# Design review: a minibinder against an SprT-like domain-containing protein

The surface that the binder covered on this SprT-like domain-containing protein ran from an exposed strand and its adjoining loop, across a pocket lined with histidine and glutamate, to a helix bearing leucine, tyrosine and acidic side chains.

Target sequence: MLYIHGGNKKQIELSHQLYNFCCNGLFKEDNIPNIDLTIHKVEDALAWTDYEGDGKFFIEIEETLDQKKFIITMCHEMIHVCQFLSGVEVSELSAYHYEEKIAEQFYHEELRLNHSPLDLNED

Starting binder, 66 residues: QPFARVARAIEQFLGRNPSAEELEAFIPLMERVVEQYEGIPSAERIYRGFEELLARLEAQLARVRQ

Predicted complex (target, then binder):
């Protein structure tokens, strides 16, 4: 489940779409994260992720990000959620390495859903 | 997204005396990271930090190519 504080209408819409996309692609059915997302001013970072235990996460994302940067930044934090749930070491370089690739896959999936339904979201 | 963790990882990478090929593969990643922070007022200090790290990687590539 995703719960959102703050953000503009587009940021809120994108957050829900990105959460659903990542949950369908990154997490097992019994390991879906519960995320409390706050979109506001963030000091000295674009975002932060904190693991609260029991599959529950707190995320902050900088409110001034344009759409492209918002999508990439949310993907970065979802990679951290996956790292926490998988028990692997949290790695910023790994998150930077994959964030645009996941964002590109998200963009292509949104295009496919709008033009032609595909099996990927029906797993 | 802590800058200090990335800076440590890059210092470790440089300390392994990476080849020109490894540097050439890594630098585009850092260019994209710098671009993400550009123009975000609350992250200006971090932006400058990433710019400096990118410059260090580029200087090392220049040295290795000599």
């Amino acid at each position: 489940m995703l719960y959102i504080h703050g953000g503009n209408k587009k940021q809120i819409e994108l957050s829900h779409q990105l959460y659903n996309f990542c949950c369908n692609g990154l997490f097992k059915e019994d390991n879906i994260p519960n995320i409390d997302l706050t979109i506001h001013k963030v000091e000295d970072a674009l975002a932060w992720t904190d693991y609260e235990g029991d599959g529950k996460f707190f995320i902050e994302i900088e409110e001034t990000l344009d759409q492209k940067k918002f999508i990439i930044t949310m993907c970065h934090e979802m990679i951290h959620v996956c790292q926490f749930l998988s028990g692997v070491e949290v790695s910023e370089l790994s998150a930077y390495h994959y964030e645009e690739k996941i964002a590109e896959q998200f963009y292509h999936e949104e295009l496919r859903l709008n033009h032609s339904p595909l099996d990927l979201n029906e797993d | 997204q802590p800058f200090a963790r990335v800076a440590r990882a890059i210092e470790q990478f440089l300390g392994r005396n990476p080849s020109a090929e490894e540097l050439e593969a890594f630098i585009p990643l850092m260019e994209r990271v710098v671009e993400q922070y550009e123009g975000i007022p609350s992250a200006e200090r971090i932006y400058r930090g990433f710019e400096e790290l990118l410059a260090r990687l580029e200087a090392q590539l220049a040295r290795v190519r000599q």

All structures and effects on binding were computed rather than measured. Each step made one or two changes to the template, meaning the best design up to that point, and was judged against it.

## 1. Q1K+V33Y

The binder's Q1 paired its backbone with target A47, rested against H76 and hydrogen-bonded to E77 and Y96. Binder V33, in helix 2, also touched target Y96. With Q1K+V33Y, engagement was predicted to be impaired. No reliable pose emerged, and neither change could be singled out.

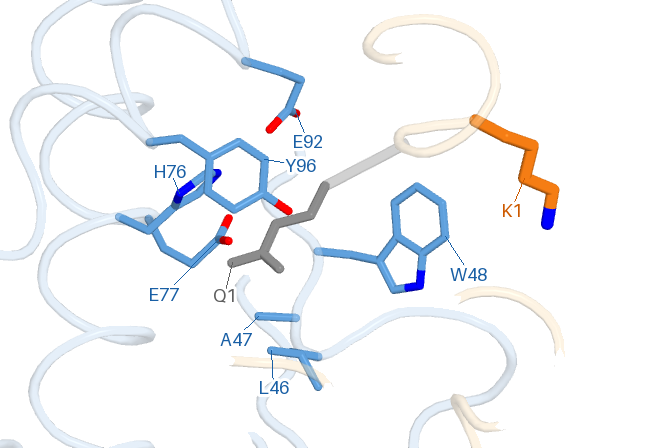
Q1K laid onto the earlier pose near target A47, H76 and E77, with the old side chain gray, the new one orange and target residues blue. Each close-up shows one of several predicted models, with close polar atoms joined by dashes; a bond that most other predictions lack is treated as absent in the text.

## 2. Q1H+I40Y

This step replaced the same glutamine along with binder I40, a loop residue lying against target L46 and L65. The computed effect of Q1H+I40Y on binding was negative. The variant could not be placed with confidence; either ring may have fitted poorly.

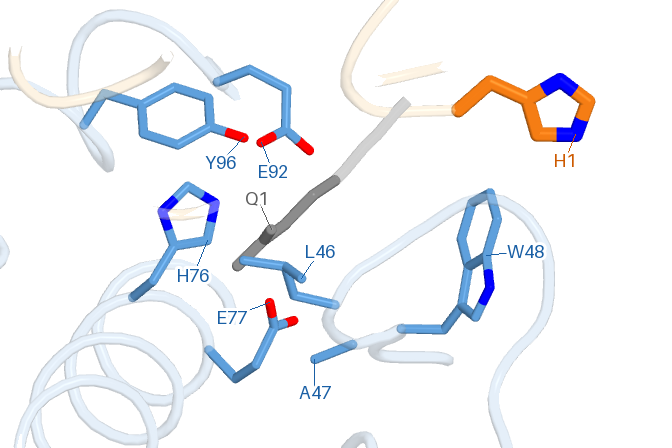
Q1H laid onto the earlier pose near target A47, H76, E77 and Y96.

## 3. S42W

Binder S42, in the loop after helix 2, touched target K41 and hydrogen-bonded to E62 and the backbones of V42 and D44. With S42W, predicted association was disfavored relative to the template. The pose was uncertain, but tryptophan was probably too bulky for this close polar site.

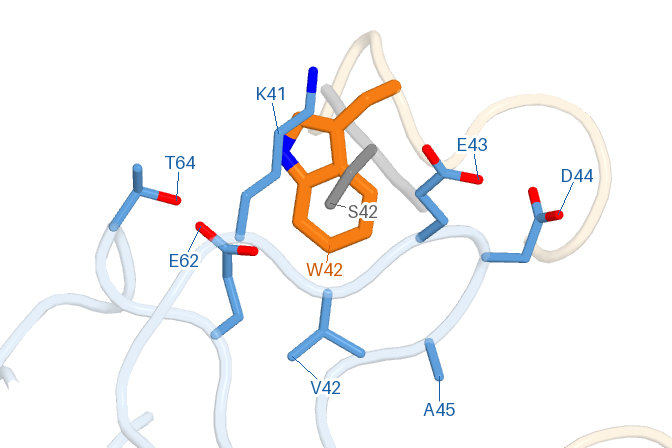
S42W beside target K41, V42, D44 and E62.

## 4. P2S

P2, in the binder's N-terminal loop, sat against target W48 and E92. The sequence containing P2S was predicted to bind far more tightly and became the template. Serine stayed against target E92 and added a backbone hydrogen bond to it. Proline lacks an amide hydrogen, so supplying one beside a carboxylate likely explained the gain.

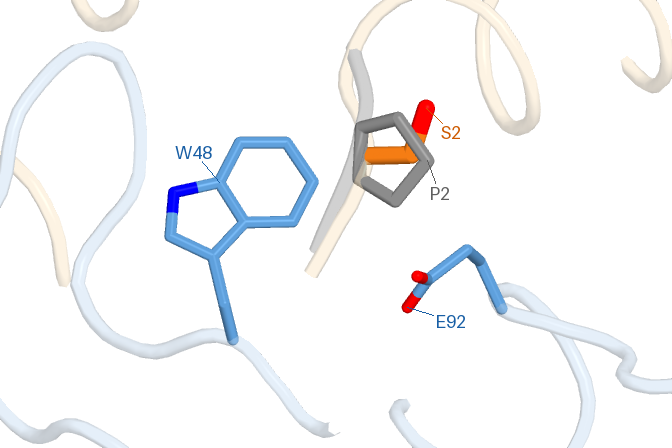
P2S beside target W48 and E92.

## 5. S2Y+E35Y

Binder S2 held that bond to target E92, while binder E35, in helix 2, only grazed target K69. Against the template, S2Y+E35Y was modelled as far weaker. It gave no dependable pose. Crowding at position 2 was plausible, though the changes were not separated.

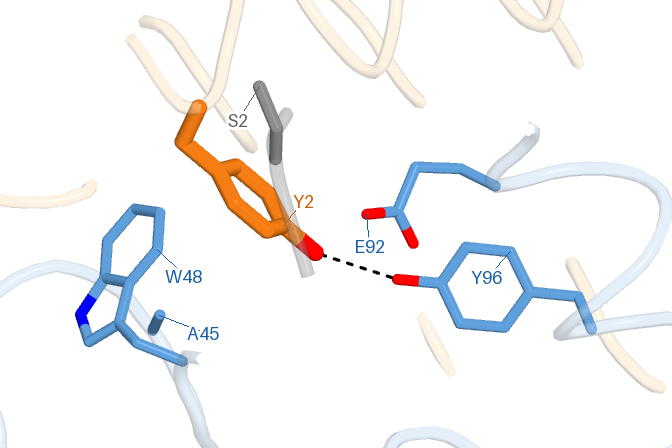
S2Y near target A45, W48, E92 and Y96.

## 6. S2L

Here the serine bonded to target E92 was replaced alone. With S2L, engagement was expected to be greatly impaired. Leucine touched target A45, W48 and E92, and binder R5 gained a salt bridge to E92. However, the backbone bond at position 2 disappeared, and binder Q1 lost target A47, H76 and E77. The larger side chain apparently pulled the terminus out of its pocket.

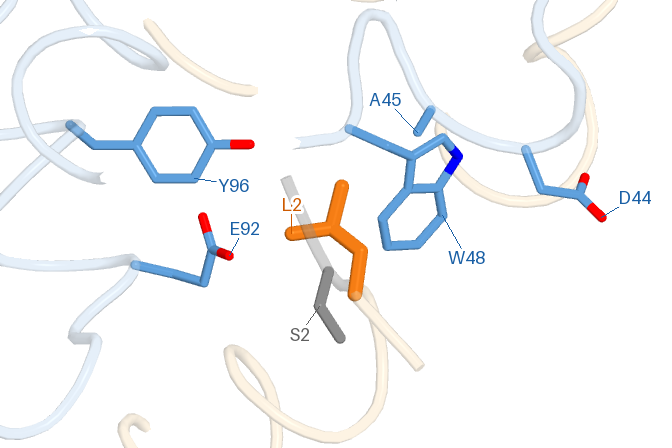
S2L near target A45, W48 and E92.

## 7. E35F+F50H

Binder E35 and F50, the latter in helix 3, only brushed target K69 and Y96, respectively. The predicted effect of E35F+F50H was negative. Both replacements remained peripheral, yet, despite some new contacts, binder Q1 lost its bonds to target E77 and Y96, and binder Q36 its bond to target E99. The cost seemed indirect, perhaps arising from altered packing within the binder.

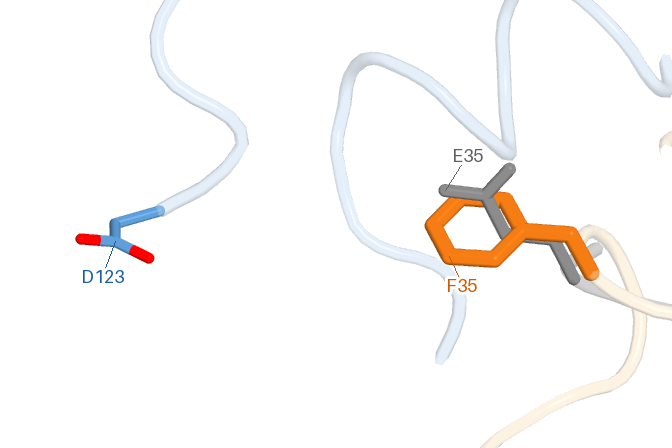
E35F with target D123.

## 8. R32H+S42W

Binder R32, in helix 2, formed a salt bridge with target E100, and binder S42 bonded to target V42 and E62. For R32H+S42W, computed association was strongly disfavored relative to the template. No trustworthy pose was found. S42W had already fared poorly alone, and removing the arginine's charge may have added to the cost.

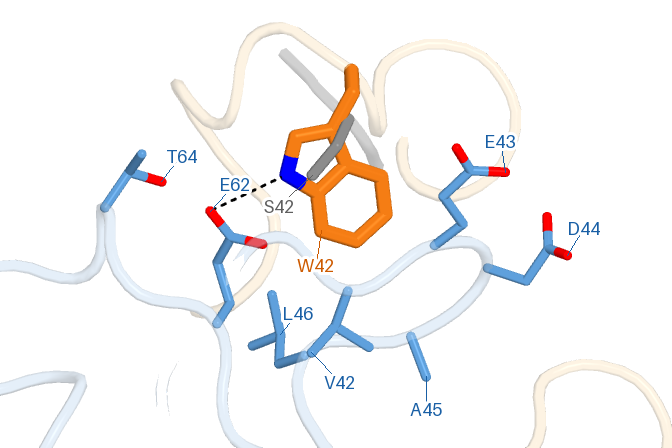
S42W near target V42, D44 and E62.

## 9. Y37F

Binder Y37, in helix 2, lay against target A45 and L46 and hydrogen-bonded to Y96. The sequence containing Y37F was predicted to bind far more loosely. Its placement was unresolved. Only a hydroxyl had been removed, suggesting that a wholly nonpolar ring suited this site poorly.

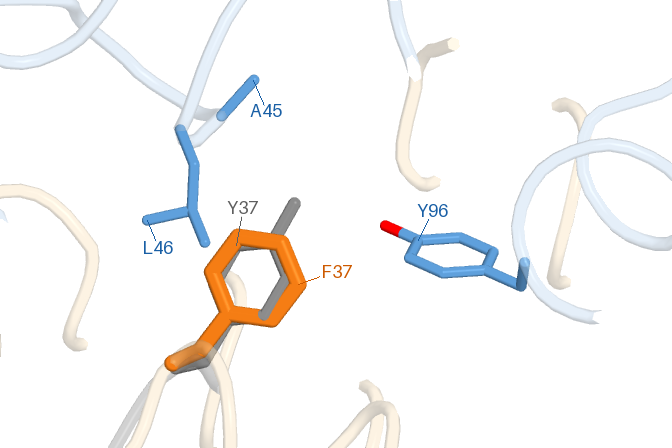
Y37F laid onto the earlier pose beside target A45, L46 and Y96.

## 10. L29F+R32L

In the binder's helix 2, L29 touched target Y96 and R32 paired with target E100. Compared with the template, L29F+R32L was computed to be far weaker. Without a credible pose, the cause stayed open: leucine could not form the salt bridge, and phenylalanine may have crowded the target's tyrosine.

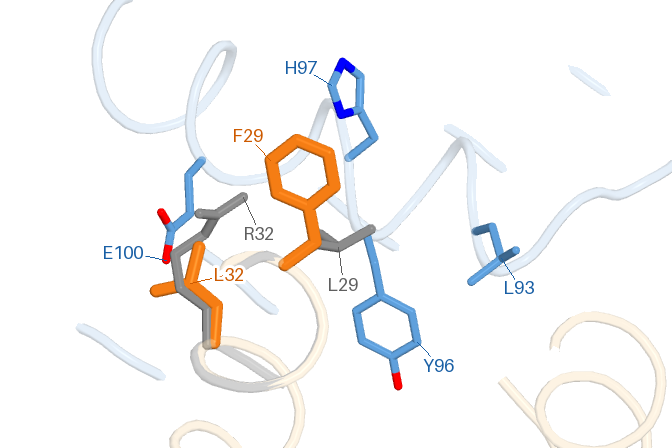
L29F+R32L laid onto the earlier pose near target L93, Y96, H97 and E100.

## 11. Q1E

Binder Q1 contacted target A47, H76, E77 and Y96, and in this template its backbone also bonded to E92. With Q1E, engagement was predicted to be severely impaired. Glutamate kept no lasting contact, and binder S2 traded its backbone bond for other hydrogen bonds to target E92 and Y96. Since size hardly changed, repulsion from target E77 and E92 was the likely cause.

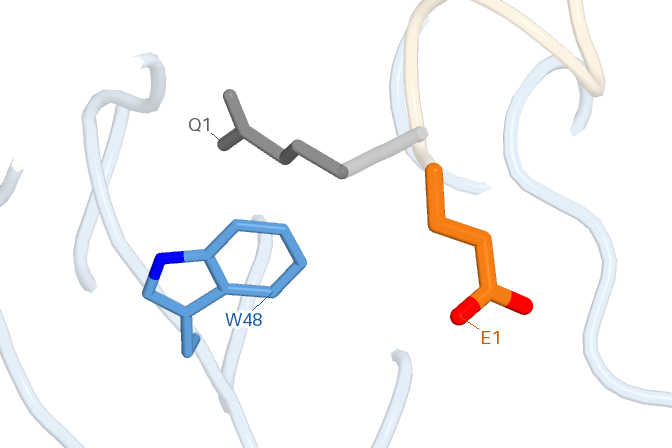
Q1E near target W48, with the old binder laid onto the new pose.

## 12. Q1F+R5N

Binder Q1 occupied the pocket, while R5, in helix 1, touched target E92 and bonded to the backbone of V90. The modelled effect of Q1F+R5N on binding was negative. Asparagine bonded to the backbones of target V90 and E92. Phenylalanine lay against target A45, W48 and Y96 without any of glutamine's hydrogen bonds, a loss that may have outweighed the new packing.

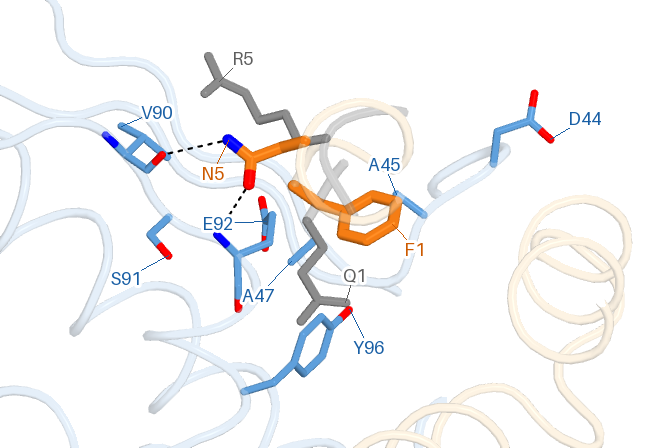
Q1F+R5N near target A45, V90, E92 and Y96.

## 13. A9E+Y37H

Binder A9, in helix 1, touched only target L93; binder Y37 contacted target A45, L46 and Y96. For A9E+Y37H, predicted association was favored over the template, and both changes were carried forward.

Glutamate lay along target S91, E92 and L93, hydrogen-bonding to the serine and to the backbones of the other two. Exposed amides at the start of a helix suit a carboxylate, which may explain the gain. Histidine kept target L46 but lost the bond to Y96, so that bond was dispensable in this combination. Neither change was tested alone.

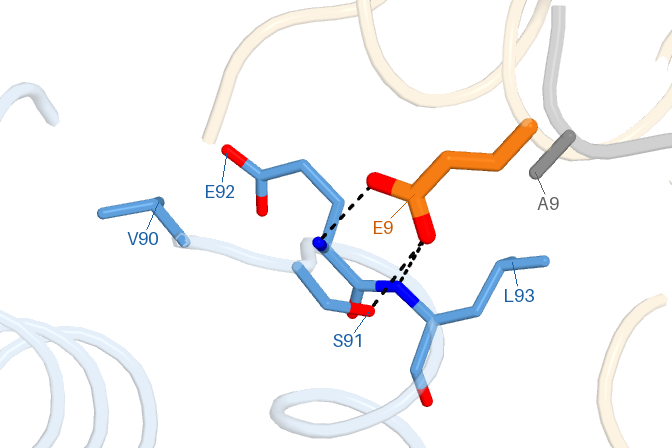
A9E beside target S91, E92 and L93.

## 14. Q36M

Binder Q36, in helix 2, hydrogen-bonded to target E99 and, through its backbone, to K69. The sequence containing Q36M was predicted to bind about as tightly, and the template was retained. Methionine kept the backbone bond and nestled against target L46, K69 and I72. This packing, with small gains elsewhere, probably offset the lost bond to E99.

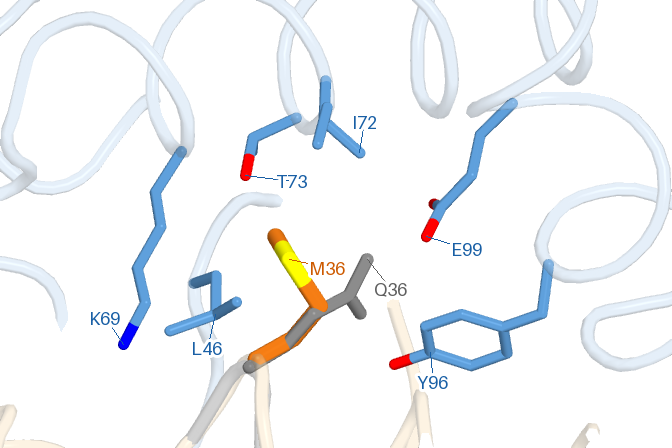
Q36M among target L46, K69, I72 and E99.

## 15. Q1Y+R5M

Binder Q1 still engaged target A47, H76, E77 and Y96, and binder R5 leaned on target V90 and E92. Against the template, Q1Y+R5M was predicted to be far weaker. The contacts did not explain this: tyrosine kept the pairing with target A47 and reached L46, T73 and E99, while methionine retained arginine's neighbors. Strain in the pocket or loss of positive charge near target E92 may have contributed.

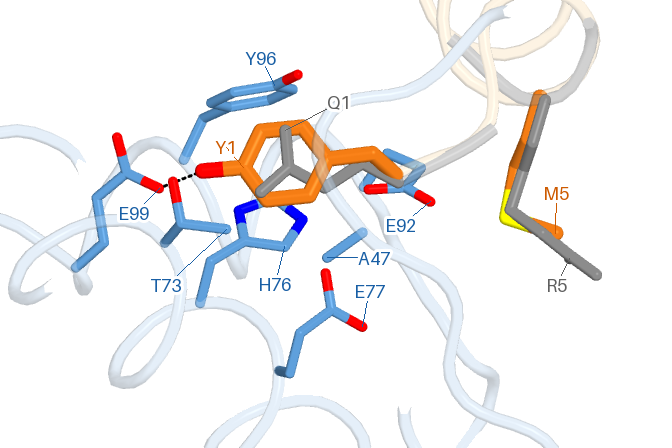
Q1Y+R5M near target A47, T73, E77, E92 and E99.

## 16. Q1G+F26M

The side chain of binder Q1 lay against target H76 and Y96, and binder F26, in helix 2, touched target L93. With Q1G+F26M, engagement was predicted to be enhanced, and this variant became the template.

Glycine bonded to target A47 and E77 through its backbone alone, and methionine kept target L93. Binder H37 and P41 gained contact with target Y96 and T64, respectively, although binder E38 and S42 lost hydrogen bonds. The terminus may have seated more easily without a side chain, but the credit could not be divided between the changes.

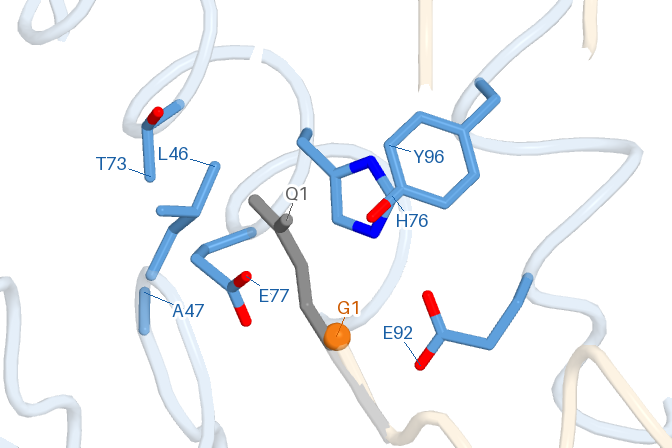
Q1G near target A47, H76, E77 and Y96.

## The resulting design

The best design carried Q1G+P2S+A9E+F26M+Y37H. It was predicted to bind far better than the start, with a confidently modelled interface.

Final sequence: GSFARVAREIEQFLGRNPSAEELEAMIPLMERVVEQHEGIPSAERIYRGFEELLARLEAQLARVRQ

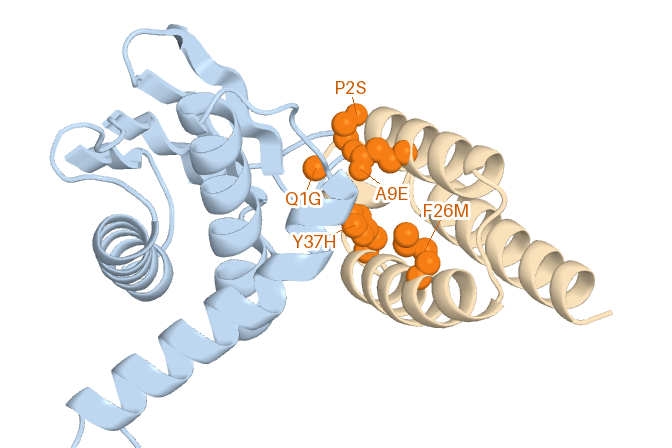
The whole final complex, with the target pale blue, the binder pale orange and side chains that differ from the start as orange spheres.

## What this target wants from a binder

The predictions favored a compact N-terminus whose backbone could bond to target A47, E77 and E92. Serine at binder position 2 gave the clearest single gain, and glycine at position 1 did well alongside methionine at 26. Glutamate at position 1 and leucine at 2 were each very costly. Lysine or rings at position 1 also fared poorly, though always with a second change.

Along the target's helix, the favored binder placed glutamate at position 9 against the backbone of target E92 and L93, arginines at 5 and 32 beside target E92 and E100, and hydrophobic side chains at 10, 26, 29 and 33 over target L93 and Y96. Binder position 36 accepted glutamine or methionine. Position 37 appeared to need a polar ring, either tyrosine or, together with A9E, histidine.

In the binder's following loop, the best model kept I40 against target L46 and L65, a small serine at 42 beside the target backbone, and R45 paired with target D44. Overall, the predictions argued against bulk at binder positions 2 and 42, negative charge at 1, phenylalanine at 37 and, less directly, removing the arginine at 5 or 32.